# Mutations in a minibinder against L-threonylcarbamoyladenylate synthase

The target was L-threonylcarbamoyladenylate synthase from Mycoplasmatota, possibly a single domain of it.

Target sequence: MEIYEIFHIEKIAFLLKKNYACILETDTQLGLISHDANLLYELKKRPQIKKIVTFVSDKNAVKTDHQLFLELTKKFWPGALTLILDGISYRMPDHKQLLKILHKTGPIFSTSANLHGEKPFNKVIDYQTVSHFQNYRNRLFLVNGCAKTRLPSTVFNVNNGIISRKGLLYHELIAFLNLMKIKYVYQEK

Starting binder sequence: MELDLKGLSFEEVNEQQRQYGLQMLREFKERIAAGEKPTKQDAEDISDAILFQTSADLEELLRQ

The two are predicted to dock like this:
Amino acid sequence: MEIYEIFHIEKIAFLLKKNYACILETDTQLGLISHDANLLYELKKRPQIKKIVTFVSDKNAVKTDHQLFLELTKKFWPGALTLILDGISYRMPDHKQLLKILHKTGPIFSTSANLHGEKPFNKVIDYQTVSHFQNYRNRLFLVNGCAKTRLPSTVFNVNNGIISRKGLLYHELIAFLNLMKIKYVYQEK
Amino acid sequence: MELDLKGLSFEEVNEQQRQYGLQMLREFKERIAAGEKPTKQDAEDISDAILFQTSADLEELLRQ
């Protein structure tokens, strides 16, 4: 697989606009991103009923008047809080170079870089050893980097108050929700 | 029903996943009404399907 550096913003954005997928560092775990959702599900061997995230470069990319959503993005974005609004999962990552890429590509699908059900690697370069990804080398490239955290983002649905994943910012989220007197429940999957 | 997401826009992907999830929820509701006992796999599938739905979708399903 071709490998680039994170500062190659223009090249990375160009390839993503051509519907390539890439594995790269984010503000949390390593990400797998593409405009081509079908390619991401194929690469991960992920069931298509499993939700994937939309990365956005700006809080205003999501057009809504939903007050809780707006308050949560004001407080926690950019950051490791994933918000579900009206069936769509959004996050603005806290990663300067990634945000510059996203500004050029627009909103993009994102998931963790691991094969479904397997542990993620800490270094992007270690994905060169994955034979399944090598079969996609003409549609998949690497951006050198490493995972920044052990934990993923927290996932919260603003429409129904369900927290579907406890990750980074979980305690901060529940403190904020308690302060605002917003009902929530953690539902382990 | 099987999802085919190839070549779809963001809006089309989200709509196809919403419709697929909604169909799963309707079929599950019919199976329970027919006396089936939910499995662990059913619980996982339903949890995933719910994540694609709007509040209006879920209200409509509960109204029946």

All structures and binding effects described here were computed, and none was measured.

## L51D

Leu51, in the binder's second helix, packed against target Lys51 and Ile84. Changing it to aspartate gave a large predicted gain, and the mutant became the template. Asp51 kept both contacts and added hydrogen bonds to target Asn157 and, through its backbone, Lys51, plus a salt bridge to target Lys189. A carboxylate probably suited these polar and positive neighbours better than a hydrocarbon.

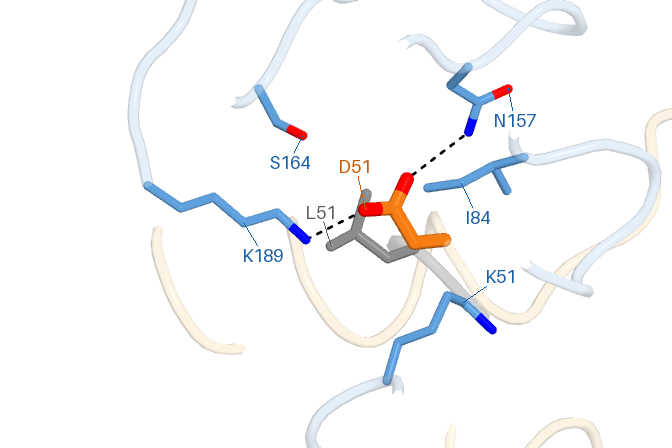
L51D, with the old side chain in gray, the new one in orange, and target Lys51, Ile84, Asn157 and Lys189 in blue. The close-ups each come from a single predicted structure, whose polar contacts are dashed; some don't hold up in repeat predictions, and the text doesn't count them.

## Q17M

Gln17, in the binder's first helix, hydrogen-bonded to target Tyr41 and the backbone of target Gln48. With methionine here, predicted binding was far weaker, so the template was kept. The mutant could not be placed reliably on the target. Methionine is similar in size but lacks the amide, suggesting that those hydrogen bonds helped position the helix.

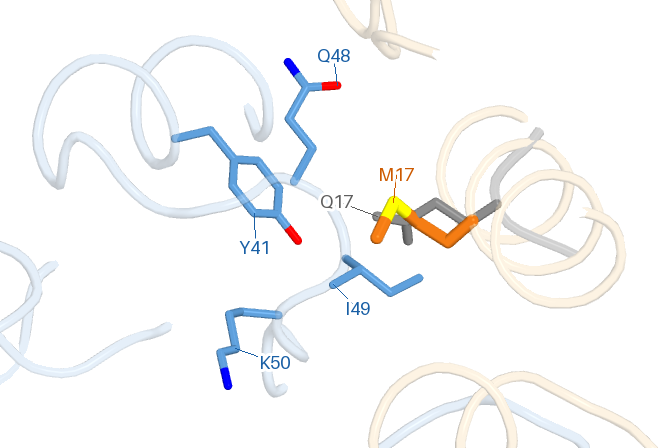
Q17M beside target Tyr41, Gln48, Ile49 and Lys50.

## D51G

This mutation removed the binder side chain that touched target Lys51, Ile84, Asn157 and Lys189. It was predicted to be highly damaging and was dropped. Only the backbone hydrogen bond to target Lys51 survived. Losing the carboxylate probably explained much of the effect, although glycine also tends to destabilize helices.

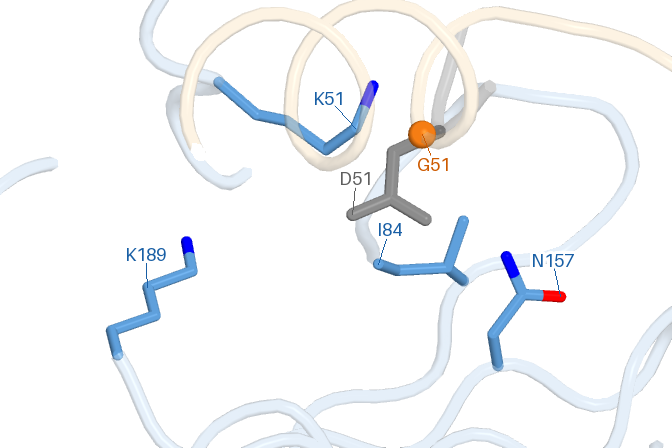
D51G beside target Lys51, Ile84, Asn157 and Lys189.

## D51L and F52A

Binder Asp51, the partner of target Asn157 and Lys189, reverted to leucine, while Phe52, which lay against target Ile49 and Lys51, became alanine. The mutant scored far below the template and was discarded. Leu51 merely grazed the target, and Ala52 packed only against target Lys51, which also gained hydrogen bonds from binder Asn14 and Gln17. Loss of the aspartate was a likely cause, though the mutations were not separated.

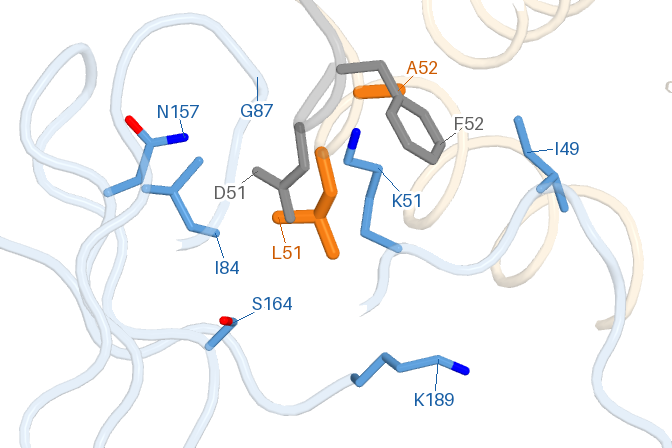
D51L and F52A near target Ile49, Lys51, Asn157 and Lys189.

## N14A and F52A

Here F52A, which shortened the side chain against target Ile49 and Lys51, accompanied N14A, at a first-helix position touching target Ile88. The pair was predicted to be advantageous and entered the template. Ala14 still met Ile88, while Ala52 made only glancing contacts. Binder Leu5 reached target Ala37 and Asn38, and Phe10 reached target Pro107, although Val13 left Ala37. Smaller side chains may have let the binder settle differently, but neither mutation could be credited alone.

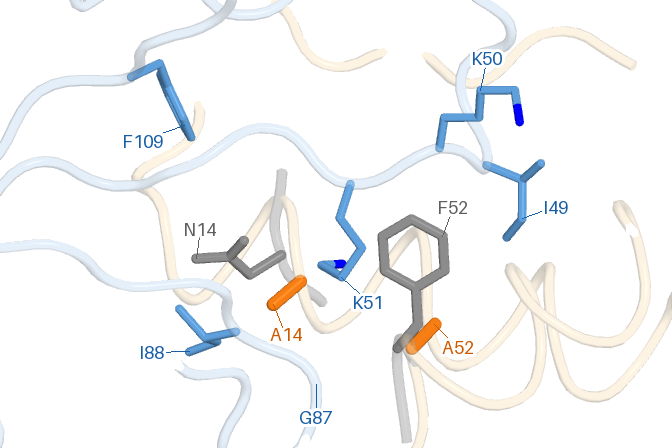
N14A and F52A near target Ile49, Lys51, Gly87 and Ile88.

## L3V and Q53R

Leu3, in the binder's N-terminal loop, packed on target Gln48 and formed a backbone hydrogen bond to it. Gln53, just after the second helix, paired its backbone with that of target Gly87. Substituting valine and arginine produced a large predicted loss, leaving the template unchanged. Both hydrogen bonds persisted, but Val3 no longer packed on Gln48, and binder Leu5 lost its bond to target Asn38. Rearrangement of the loop may have contributed, but the arginine's role was unclear.

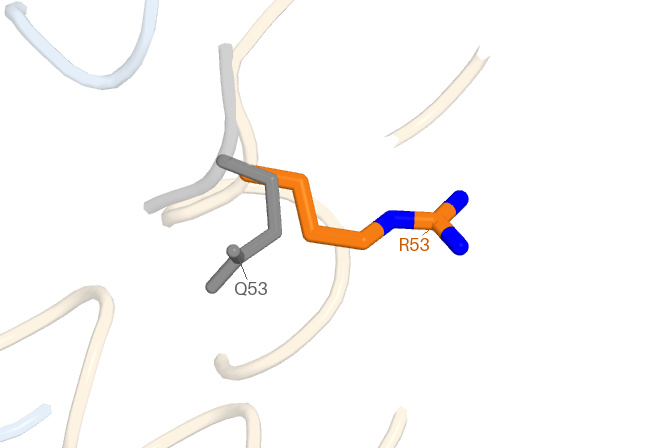
Q53R, with no target residue near enough to be drawn.

## F10G and G21I

In the binder's first helix, Phe10 covered target Thr54, Ile88, Tyr90, Pro107 and Phe109, whereas Gly21 only brushed target Ile49. The mutant carrying glycine and isoleucine, respectively, was predicted to bind much more weakly and was set aside. No dependable binding arrangement emerged. Removing the ring probably emptied a hydrophobic patch, although crowding by Ile21 could also have mattered.

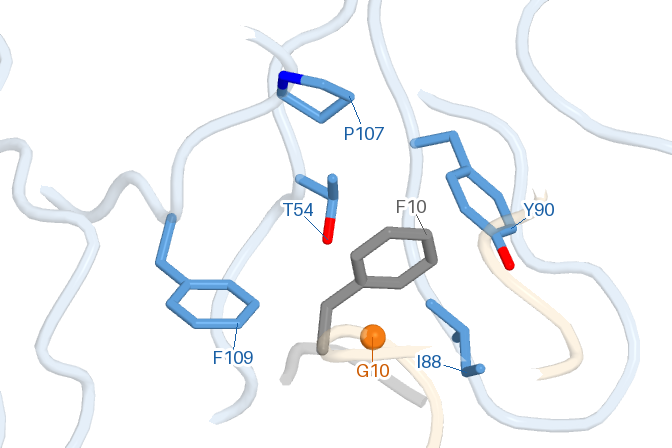
F10G beside target Thr54, Ile88, Tyr90, Pro107 and Phe109.

## D48Q

Asp48, in the binder's second helix, packed on target Ile49 and Lys50 and formed salt bridges with Lys50 and Lys189. Glutamine scored far below it and was not retained. The neutral amide kept the packing and hydrogen-bonded to the backbone of target Lys51, but both salt bridges disappeared. The two lysines apparently favored a negative partner.

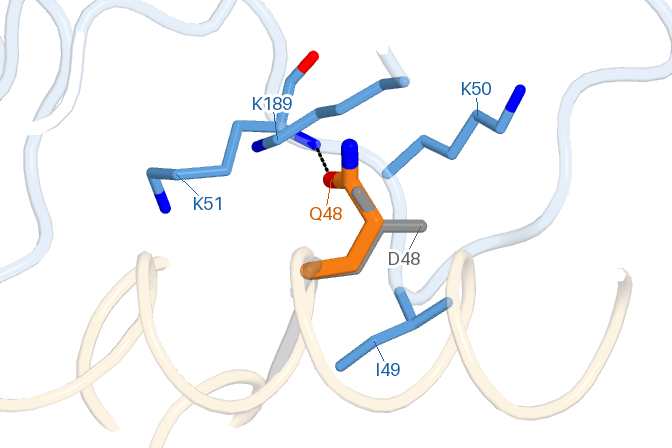
D48Q among target Ile49, Lys50, Lys51 and Lys189.

## A14V and D48E

Two binder side chains were enlarged: Ala14, against target Ile88, and Asp48, between target Lys50 and Lys189. Predicted binding became much weaker, and neither mutation was kept. Val14 still touched Ile88. Glu48 bridged to Lys189 and hydrogen-bonded to the target Lys51 backbone, but lost the Lys50 salt bridge. The binder's N-terminal loop also lost contacts. Charge alone may have been insufficient at position 48, or the branched valine may have displaced the first helix.

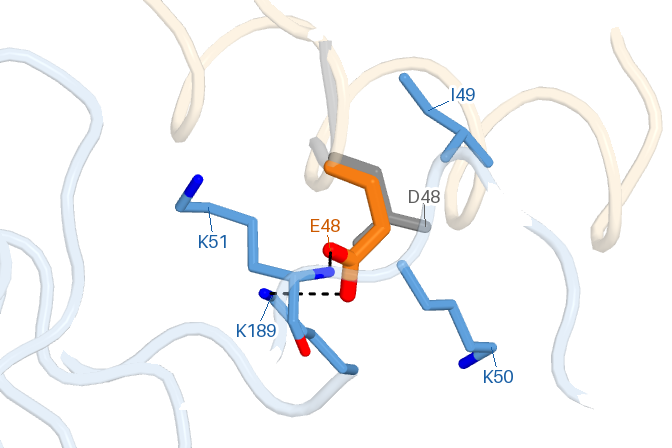
D48E among target Ile49, Lys50, Lys51 and Lys189.

## L5F

Leu5, in the binder's N-terminal loop, rested on target Ala37 and Tyr41, with a backbone hydrogen bond to target Asn38. The phenylalanine mutant was predicted to bind more tightly and became the template. Phe5 preserved these contacts and also reached target Gln48, while binder Asp4 gained a hydrogen bond to Asn38. The broader ring probably covered this surface more fully and steadied the loop.

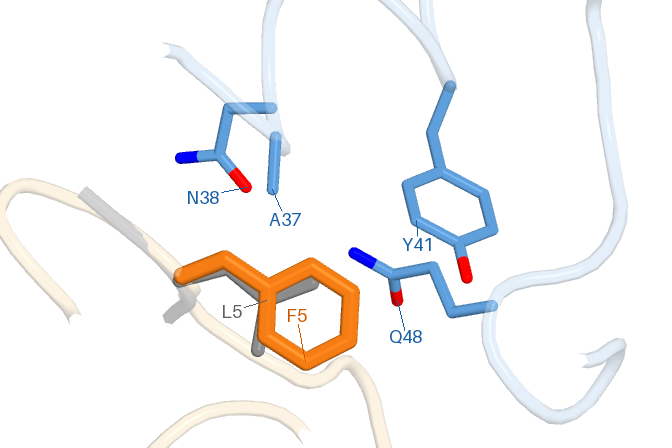
L5F beside target Ala37, Asn38, Tyr41 and Gln48.

## L3S and S47W

Serine replaced binder Leu3, which lay against target Gln48, and tryptophan replaced second-helix Ser47, which scarcely reached target Lys189. A large predicted loss followed, so the template stood. The model of the complex was too uncertain to assign contacts. Either lost leucine packing or a bulky indole near the Lys189 salt bridges could have been responsible.

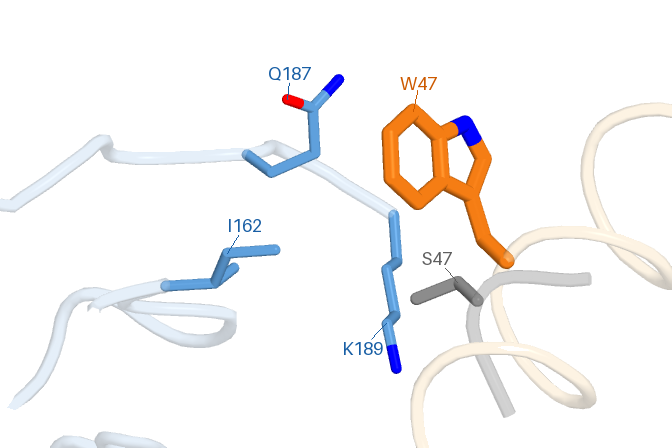
S47W near target Ile162, Gln187 and Lys189.

## V13A and T54S

Both mutations trimmed binder side chains: first-helix Val13 touched target Phe109, and loop residue Thr54 touched target Asp86. Together they were predicted to be severely damaging and were abandoned. The binder's placement became uncertain. These small packing contacts may have supported the interface, but their individual importance remained unknown.

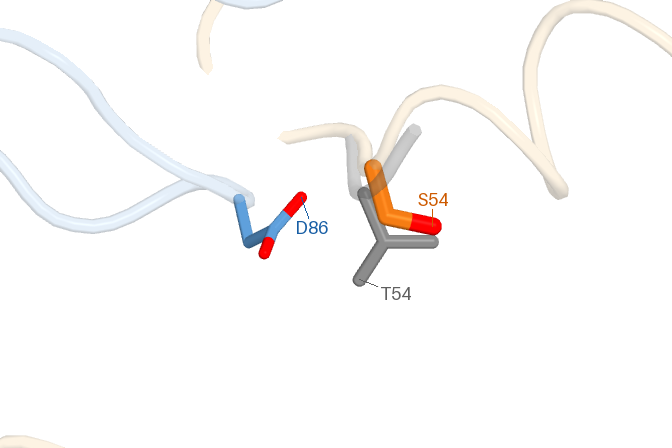
T54S beside target Asp86.

## A52L

Binder Ala52 made only slight contact with target Lys51 and Gly87. With leucine, the mutant scored far below the template, and alanine stayed. Leu52 packed on target Ile49 and Lys51, much as phenylalanine had, but binder Gln17 lost a hydrogen bond to Lys51, and Asp48 and Asp51 lost packing against target lysines. Added bulk seemed to come at the expense of neighbouring interactions.

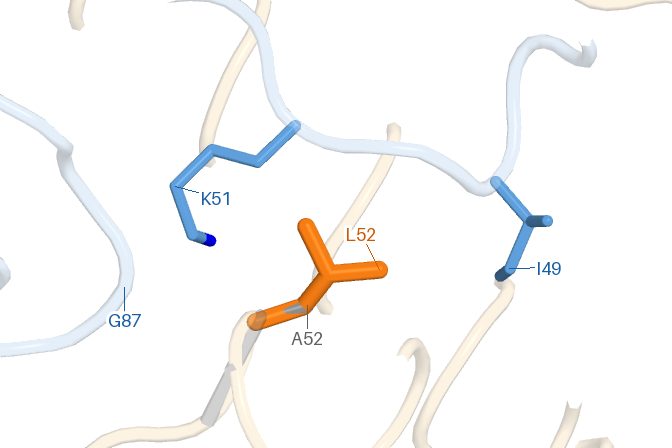
A52L beside target Ile49, Lys51 and Gly87.

## E2P and S55D

Glu2, near the binder's N-terminus, skimmed target Gln48, while third-helix Ser55 hydrogen-bonded through its backbone to target Asp86. Proline and aspartate, respectively, were predicted to be tolerated, with essentially no change, and the template was retained. Pro2 remained peripheral. Asp55 kept the backbone bond and hydrogen-bonded to target Asn159, but brought a negative charge close to Asp86. Attraction and repulsion may have cancelled.

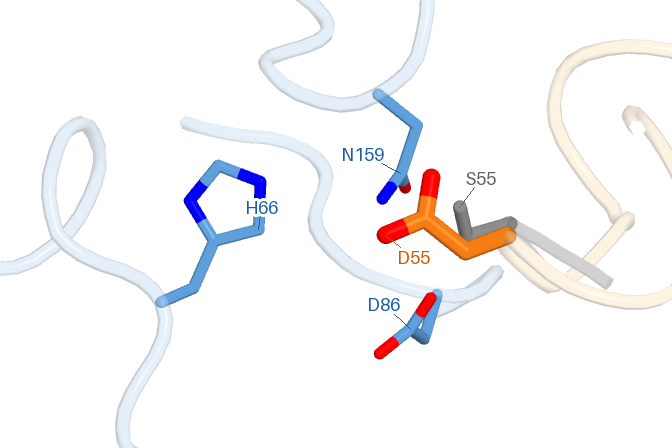
S55D near target His66, Asp86 and Asn159.

## A49H

Ala49, in the binder's second helix, lightly touched target Ile49. Histidine made predicted binding far weaker and was rejected. Its ring packed on Ile49, but binder Asp48 lost contact with that residue, and binder Leu58 left target Asn159. The larger side chain may have shifted the helices.

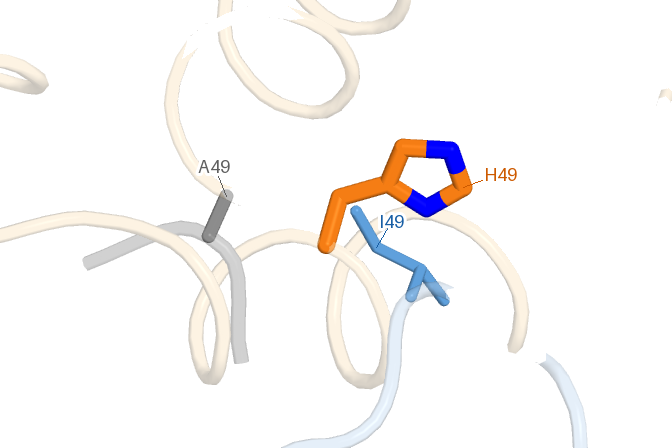
A49H beside target Ile49.

## F10R

Binder Phe10, on the patch formed by target Thr54, Ile88, Tyr90, Pro107 and Phe109, became arginine. This gave a predicted loss, so phenylalanine was kept. Arg10 hydrogen-bonded to the Pro107 backbone but no longer reached Ile88 or Tyr90, and binder Asp4 and Phe5 lost their hydrogen bonds to target Asn38. A flexible, charged side chain probably covered this largely nonpolar surface less well than a ring.

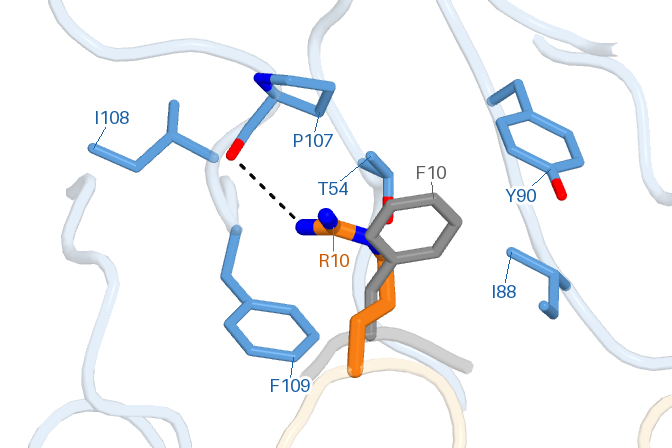
F10R beside target Thr54, Ile88, Tyr90, Pro107 and Phe109.

## What the predictions favor

The best design combined L5F, N14A, F52A and L51D. It was predicted to bind much more tightly than the starting binder, with a confidently modelled interface.

Final binder sequence: MELDFKGLSFEEVAEQQRQYGLQMLREFKERIAAGEKPTKQDAEDISDAIDAQTSADLEELLRQ

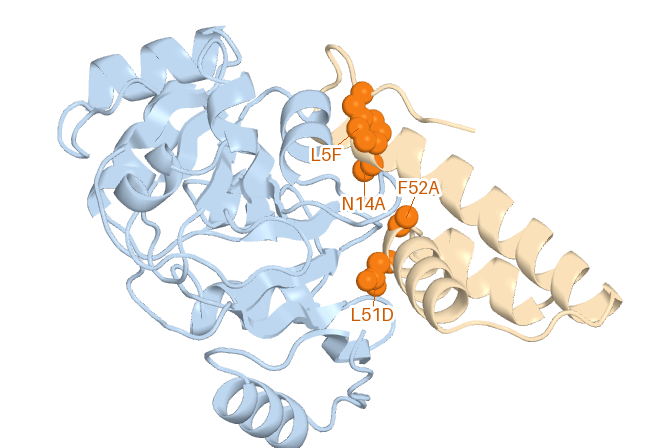
The final complex, with the target in pale blue, the binder in pale orange and the mutated side chains as orange spheres.

The predictions favor aromatic rings at binder position 5, against target Ala37, Tyr41 and Gln48, and position 10, on the patch around target Ile88 and Phe109. They favor a hydrogen-bonding glutamine at 17, facing target Tyr41 and the Gln48–Lys51 loop. Aspartate is preferred at both 48, between target Lys50 and Lys189, and 51, beside target Asn157 and Lys189.

Around these anchors, alanine is favored at binder positions 49 and 52 and, less certainly, 14. Leu3, Val13 and Thr54 appear worth keeping, although they were changed only in double mutants. The predictions argue against neutralizing either aspartate, removing the Gln17 amide, charging position 10, or adding bulk at 49 or 52, where a new contact came with the loss of several existing ones.